A binder to this site on the ATP synthase epsilon chain from Mucispirillum faces a mixed chemical problem. Nonpolar side chains lie among charged ones on a surface of strands and loops. Covering the nonpolar groups releases water favorably, but covering a charge is costly unless a polar partner replaces the water it loses.

The target sequence is: MADKLFLELVSPEKLLVSSEVDNVFAVGLCGAFGLYPDHSPFCTELVPCVLTYAIGQETFKVIVSKGFLAVADNKVNVLVEKAVYVKDIDAAKIKAEYDVLSAELAGEIADNDIRREKETALKFCETALNN

The starting binder is a 123-residue nanobody: QVKLEESGGGSVQAGGSLRLSCAASGHTFGIGLMGWFRQVPGKEREGVARIFVSGGATWYADSVRDRFTISQDNAKNTVYLQMNSLKLEDTAIYYCTLGYFNLGRRGPLEYVWGQGTQVTVSS

Predicted starting complex, target first:
Amino acid sequence: MADKLFLELVSPEKLLVSSEVDNVFAVGLCGAFGLYPDHSPFCTELVPCVLTYAIGQETFKVIVSKGFLAVADNKVNVLVEKAVYVKDIDAAKIKAEYDVLSAELAGEIADNDIRREKETALKFCETALNN
Amino acid sequence: QVKLEESGGGSVQAGGSLRLSCAASGHTFGIGLMGWFRQVPGKEREGVARIFVSGGATWYADSVRDRFTISQDNAKNTVYLQMNSLKLEDTAIYYCTLGYFNLGRRGPLEYVWGQGTQVTVSS
């Protein structure tokens, strides 16, 4: 127990992960990073990415949207807008969503916030399709 | 410190509507997960609806899907729960919740609960 992290990964839909893990890997605003037990306090905004964690010899991969990650006292808290395990991806559904977003972004979008939201959603789809 | 203030509860006949409000104060929202839980006395709290305040993604429990709508007004740091077609089984104490990162302290995720507001549905 003293050599584990405790990972909680939460989205509006559910608490996706609540478990002791050996490590956590994700991508933040300043790049990719890895967390191991006894990591100093740290927080970052997350970009759409693959969040990876390990339990023993088993590795788990979760596609996450934008959100936040914080670690302190061996607790890793992840709060994201959307999360889905790679193994549960519905590739046809994600491809359809990707095509819609891509077409919309090729057109004119006057509101910068709406454009950024669609770009983030597109990145989530790309991440899911490439894994 | 962040505080939550719920309002909008009360009594209504079955089939009626209520709108709950939850105003957050004490900190500017960036990334947060707000939502509503409800509790019938003697039973565990159950989730009703949640919203990711920065992006607007939502979730609803199956028992309220299509009847309840959660929404946000970021200018007022307020989340609303519109409850339509209310049923007797919706009678409960409704609690607003917020999970957020305290960026000024580099701390972990903090959870805050409101004091609760009673919703009573009668026939």

Residues are numbered sequentially along each chain, not by an antibody scheme, and CDR1, CDR2 and CDR3 are the nanobody's binding loops. All structures and binding outcomes here are computed, with no experiment behind them.

## Trial 1: F29S and F52K

F29S in CDR1 and F52K in CDR2 leave the binder's predicted hold on the target looser than that of the starting design. Both swaps trade an aromatic ring for a polar side chain, which may remove useful nonpolar surface. Neither design can be placed reliably on the target, however, so no contact explains the result. The starting design stays.

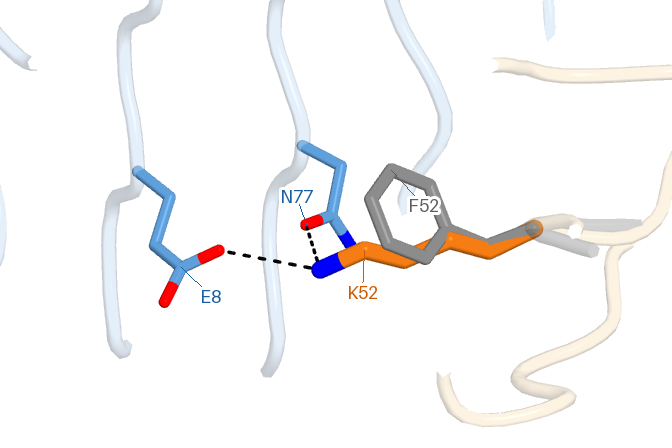
F52K near target Glu8 and Asn77, with the old binder laid onto the new pose, the old side chain gray, the new one orange and target residues blue. In every panel, a dashed line is a polar contact in that particular model; the text goes by what most predictions agree on, which may be fewer bonds.

## Trial 2: F52L, A57H and L103K

In the variant with F52L and A57H in CDR2 and L103K in CDR3, the modelled bond with the target is weaker than in the starting design. Leucine keeps binder position 52 nonpolar but smaller, histidine adds a polar ring, and lysine adds a charge. The binding geometry remains uncertain, and the three effects cannot be separated. None of the swaps is kept.

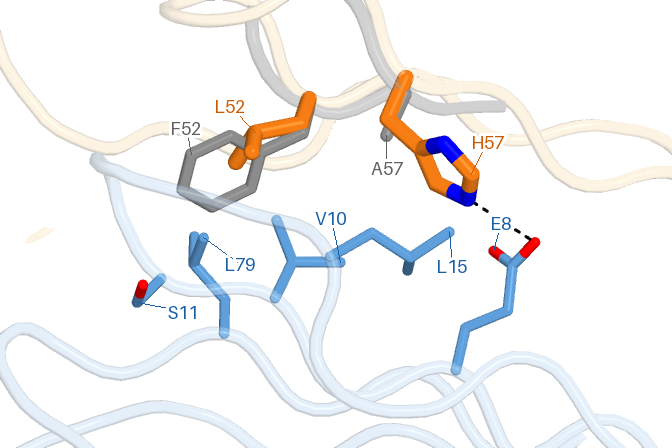
F52L and A57H near target Glu8, Val10, Ser11, Leu15 and Leu79, with the old binder laid onto the new pose.

## Trial 3: F52K and G55D

Following F52K and G55D, the nanobody is expected to bind less tightly than the starting design. The swaps put opposite charges into CDR2, again without a dependable pose, and are dropped. Every variant up to here removes binder Phe52, which suggests that the ring is useful, although other swaps always accompany its loss.

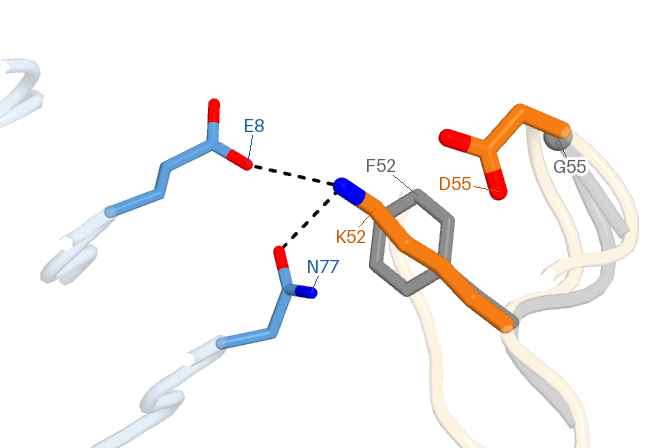
F52K and G55D near target Glu8 and Asn77, with the old binder laid onto the new pose.

## Trial 4: G99I and R106W

The computed effect of G99I and R106W, both in CDR3, is strongly favorable for binding. The nanobody now takes a well-defined position, with its Trp106 resting against target Pro41 and Phe42 and its Ile99 just grazing target Val10 and Leu79.

Tryptophan offers a broad, flat face that suits proline and phenylalanine rings. Isoleucine, much less flexible than glycine, may help by steadying the loop. The gain belongs to the pair, and both swaps enter the best design so far.

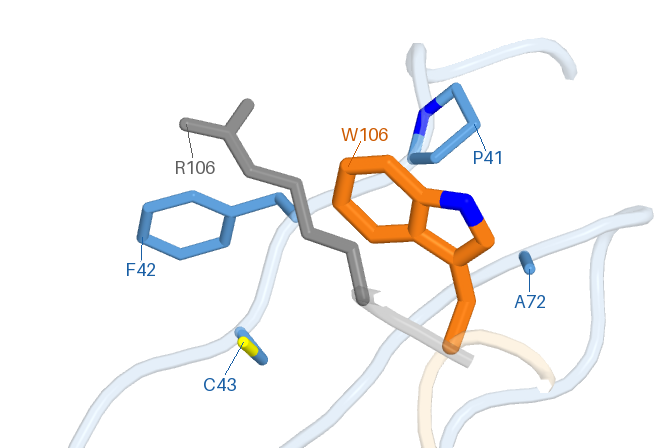
R106W with target Pro41, Phe42, Cys43 and Ala72.

## Trial 5: A57Y

It would seem that A57Y in CDR2 leaves predicted affinity higher than in the best design so far. Binder Ala57 meets only target Glu81, whereas tyrosine also reaches Pro12 and Lys82. Elsewhere, binder Phe52 gains contact with target Pro12, and binder Phe101 loses contact with target Val78.

The likely benefit is wider coverage. A tyrosine ring can lie against proline and the carbon stems of charged side chains while its hydroxyl tolerates polar surroundings. A57Y is carried forward.

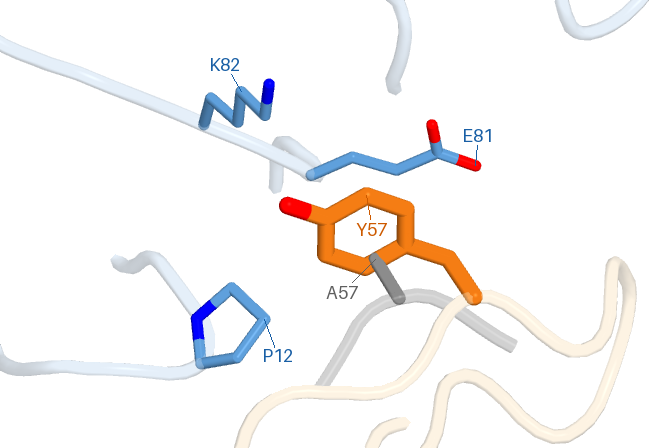
A57Y with target Pro12, Glu81 and Lys82.

## Trial 6: L33Q

L33Q, when placed in CDR1 of the best design so far, shifts predicted binding unfavorably. Binder Leu33 sits against target Pro12 and Leu79, and glutamine retains only Leu79. A new contact between binder Leu109 and target Val10 does not make up the difference. An amide probably fits poorly among nonpolar side chains that offer it no hydrogen bonds, and leucine stays.

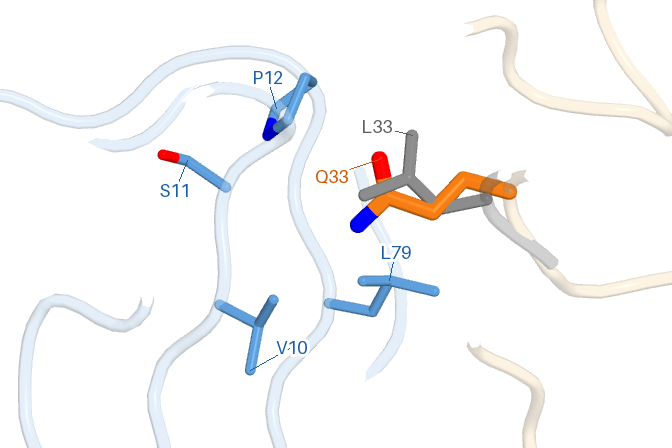
L33Q with target Val10, Ser11, Pro12 and Leu79.

## Trial 7: G55A and R105Y

G55A in CDR2 and R105Y in CDR3 leave the modelled hold far looser than that of the best design so far. Binder position 55 exchanges a faint contact with target Glu117 for an equally faint one with Glu81. Binder Arg105 only brushes target Ala72, while tyrosine settles against Cys43 and Phe68.

These contacts do not explain so large a loss, and neither swap can be singled out. Both are discarded.

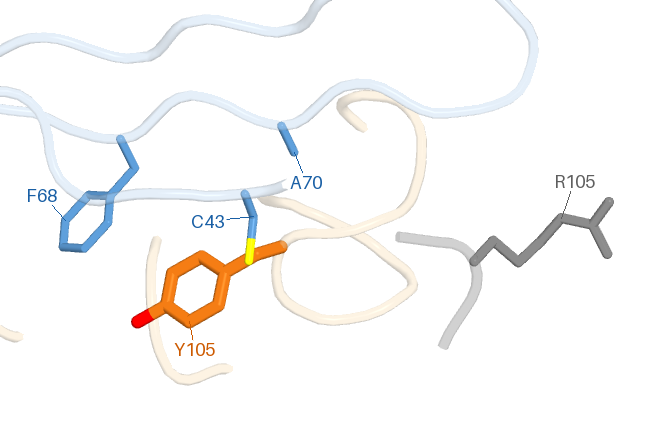
R105Y near target Cys43, Phe68 and Ala70, with the old binder laid onto the new pose.

## Trial 8: G32I and R50V

In the variant with G32I in CDR1 and R50V in CDR2, the predicted bond is far weaker than in the best design so far, and the pose becomes unreliable. Beforehand, binder Arg50 lies against target Pro12 and hydrogen-bonds to its backbone, which a valine side chain cannot do. Binder Gly32 skims target Leu79, and isoleucine there may crowd the interface or distort the loop. Either change could be responsible, and neither is kept.

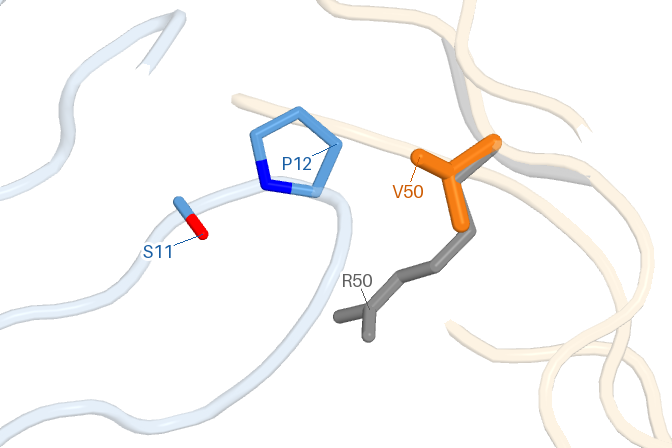
R50V near target Ser11 and Pro12, with the variant laid onto the earlier design's pose.

## Trial 9: G32M and F52K

Following G32M and F52K, the nanobody is expected to bind much less tightly, and it no longer has a clear placement. In the best design so far, binder Phe52 contacts target Pro12, Leu79, Val80 and Glu81. Lysine might seem a good partner for that glutamate, but most of the patch is nonpolar and probably prefers a ring. As in the previous trial, bulk at binder position 32 could also contribute. Both swaps are dropped.

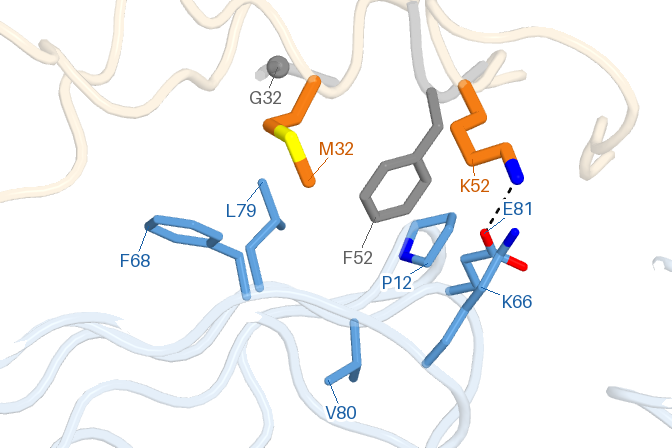
F52K and G32M with target Pro12, Lys66, Phe68, Leu79, Val80 and Glu81.

## Trial 10: W106R and L109W

The predicted effect of W106R and L109W in CDR3 is unfavorable for binding. Binder Trp106 covers target Pro41, Phe42 and Cys43, whereas arginine finds no lasting contact. Binder Leu109 touches only target Asn77, while tryptophan spreads over Glu8, Val10, Asn77, Val78 and Leu79. It also hydrogen-bonds to Glu8 and, through its own backbone, to Asn77.

Those new contacts apparently fail to repay the loss of Trp106, although the value of L109W alone is unknown. The best design so far is unchanged.

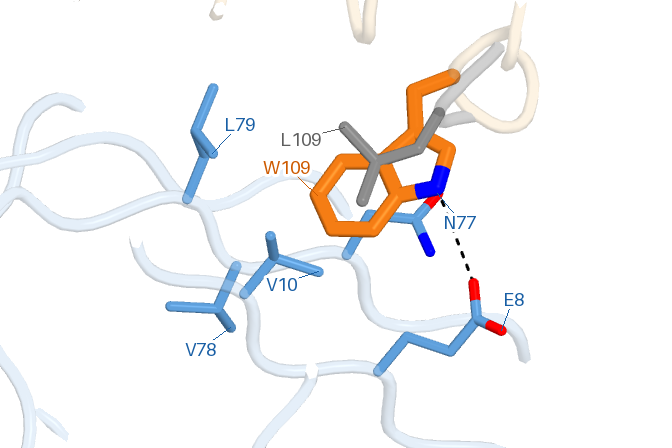
L109W with target Glu8, Val10, Asn77, Val78 and Leu79.

## Trial 11: G55N

It would seem that G55N leaves computed affinity about where it was. In place of glycine's glancing contact with target Glu117, binder Asn55 forms a hydrogen bond to target Glu81. Both partners must give up interactions with water to make such a bond, which may cancel its benefit. The position evidently has room for a side chain, but the swap is not adopted.

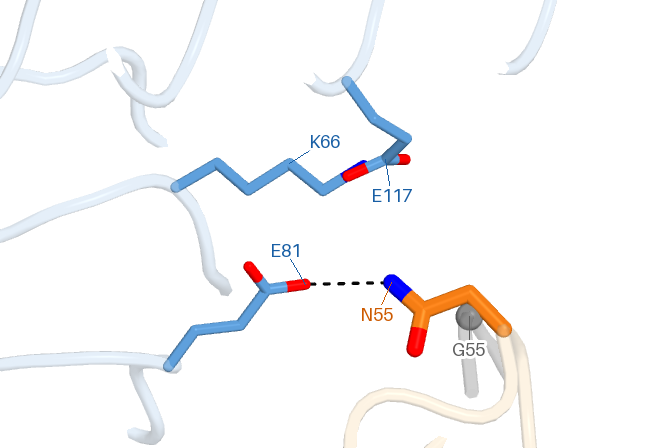
G55N with target Lys66, Glu81 and Glu117.

## Trial 12: Y57A and P108L

Y57A and P108L, when placed in the best design so far, shift modelled binding unfavorably. Binder Ala57 keeps target Glu81 but gives up Pro12 and Lys82. In CDR3, Pro108 grazes target Asn77, and leucine adds only a light touch on Lys75. Binder Arg50 gains a hydrogen bond to the backbone of target Glu13.

The loss agrees with the benefit of tyrosine in trial 5, although removing a loop-stiffening proline may also matter. Neither swap is kept.

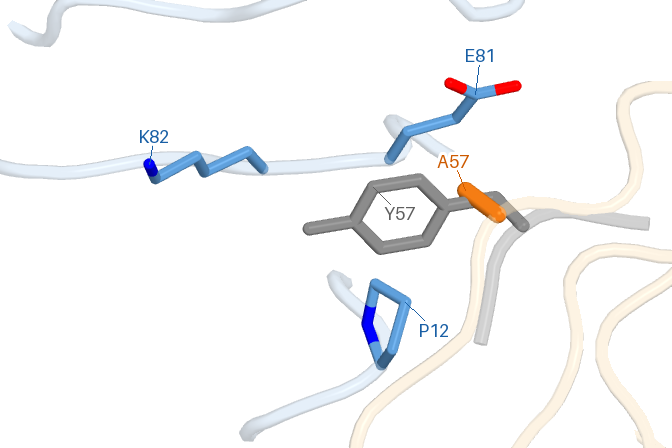
Y57A with target Pro12, Glu81 and Lys82.

## Trial 13: I99M

I99M leaves the predicted hold looser than that of the best design so far. Binder Ile99 makes only marginal contact with target Val10 and Leu79, while methionine presses more fully on Val10, and binder Phe101 regains target Val78.

The contacts alone do not account for the decline. Branched isoleucine may support the shape of CDR3 better than flexible methionine does. Ile99 stays.

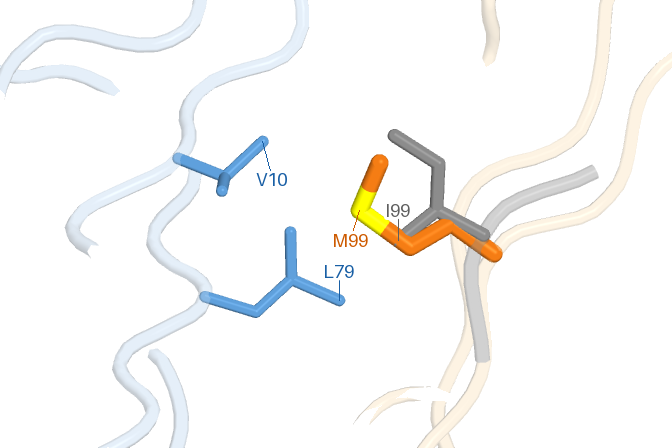
I99M with target Val10 and Leu79.

## Trial 14: F52K and W106R

In the F52K and W106R variant, the computed bond is far weaker than in the best design so far, and no trustworthy pose remains. The binder loses one ring from the target patch around Pro12 and Leu79 and another from Pro41, Phe42 and Cys43. Flexible, positively charged side chains probably cannot stand in for them on these largely nonpolar surfaces. Both swaps are rejected.

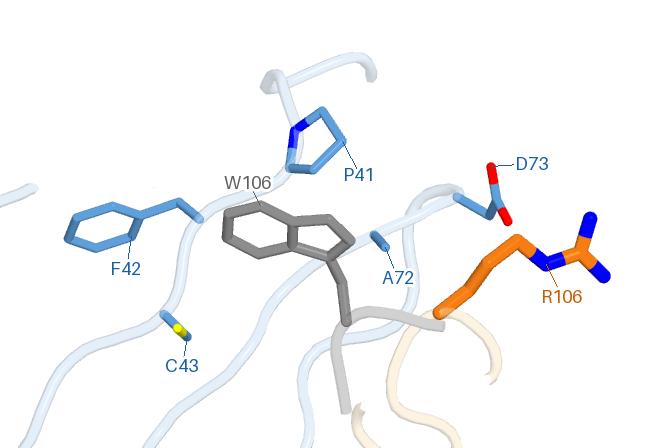
W106R near target Pro41, Phe42, Cys43, Ala72 and Asp73, with the variant laid onto the earlier design's pose.

## Trial 15: I31V, L33I and G55S

Following I31V and L33I in CDR1 and G55S in CDR2, the nanobody is expected to bind more tightly than the best design so far. Binder Val31 preserves isoleucine's contact with target Phe68. Binder Ile33 keeps target Pro12 and trades Leu79 for Val10 and Ser11. Binder Ser55 replaces the faint contact with target Glu117 by a hydrogen bond to Glu81, and binder Phe52 now also reaches target Phe68.

The CDR1 swaps may refine the fit by changing shape while staying nonpolar. Asn55 also bonds to target Glu81 without a clear gain, so serine's hydrogen bond cannot simply take the credit. All three swaps are carried forward.

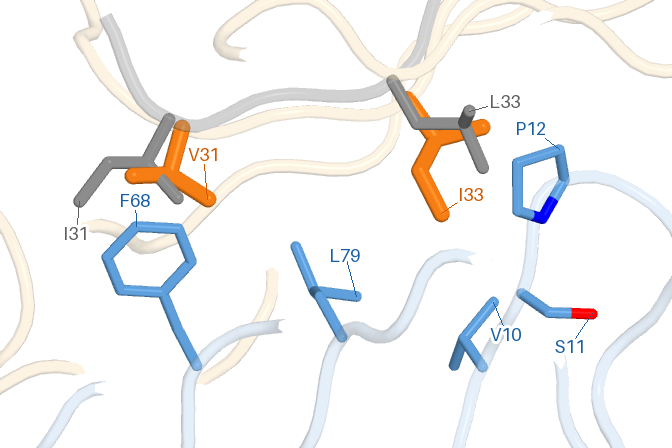
L33I and I31V with target Val10, Ser11, Pro12, Phe68 and Leu79.

## What the predictions favor

The best design overall carries I31V, L33I, G55S, A57Y, G99I and R106W. Its interface is modelled with confidence, and it is predicted to bind far better than the starting design.

Its sequence is: QVKLEESGGGSVQAGGSLRLSCAASGHTFGVGIMGWFRQVPGKEREGVARIFVSSGYTWYADSVRDRFTISQDNAKNTVYLQMNSLKLEDTAIYYCTLIYFNLGRWGPLEYVWGQGTQVTVSS

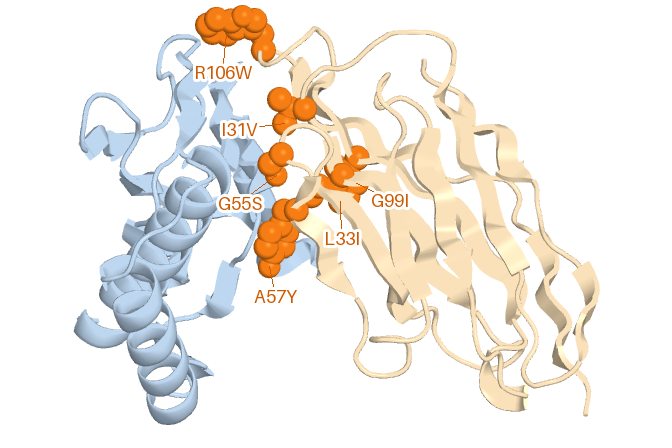
The whole final complex, with the target pale blue, the binder pale orange and side chains that differ from the start as orange spheres.

The predictions favor aromatic side chains spread across the site. Binder Phe52 covers target Pro12, Phe68 and Leu79 through Glu81, and binder Trp106 covers target Pro41 through Cys43. Binder Tyr57, the only gain isolated by a single swap, ends up against target Glu81 and Lys82. Branched nonpolar residues appear to suit binder positions 31, 33 and 99, while position 55 accepts a small, neutral hydrogen-bond donor facing target Glu81.

Unchanged binder residues complete the interface. Arg50 bonds to the backbone of target Pro12, Arg105 now lies against target Cys43 and Phe68, and Leu109 meets target Asn77 and Leu79. Three others are untested by any swap: Trp59 on target Pro12 and Glu13, Phe101 on target Phe68, Ala70, Asn77 and Leu79, and Tyr111, which hydrogen-bonds to target Glu8.

In the binder, the predictions disfavor glutamine at 33 and methionine at 99. Combined swaps also argue, less directly, against positive charge at 52 or 106, bulk at 32, loss of Arg50, and G55A paired with R105Y. Extra contacts alone do not ensure better predicted binding, and the favored designs keep their aromatic cover intact while adjusting the fit around it.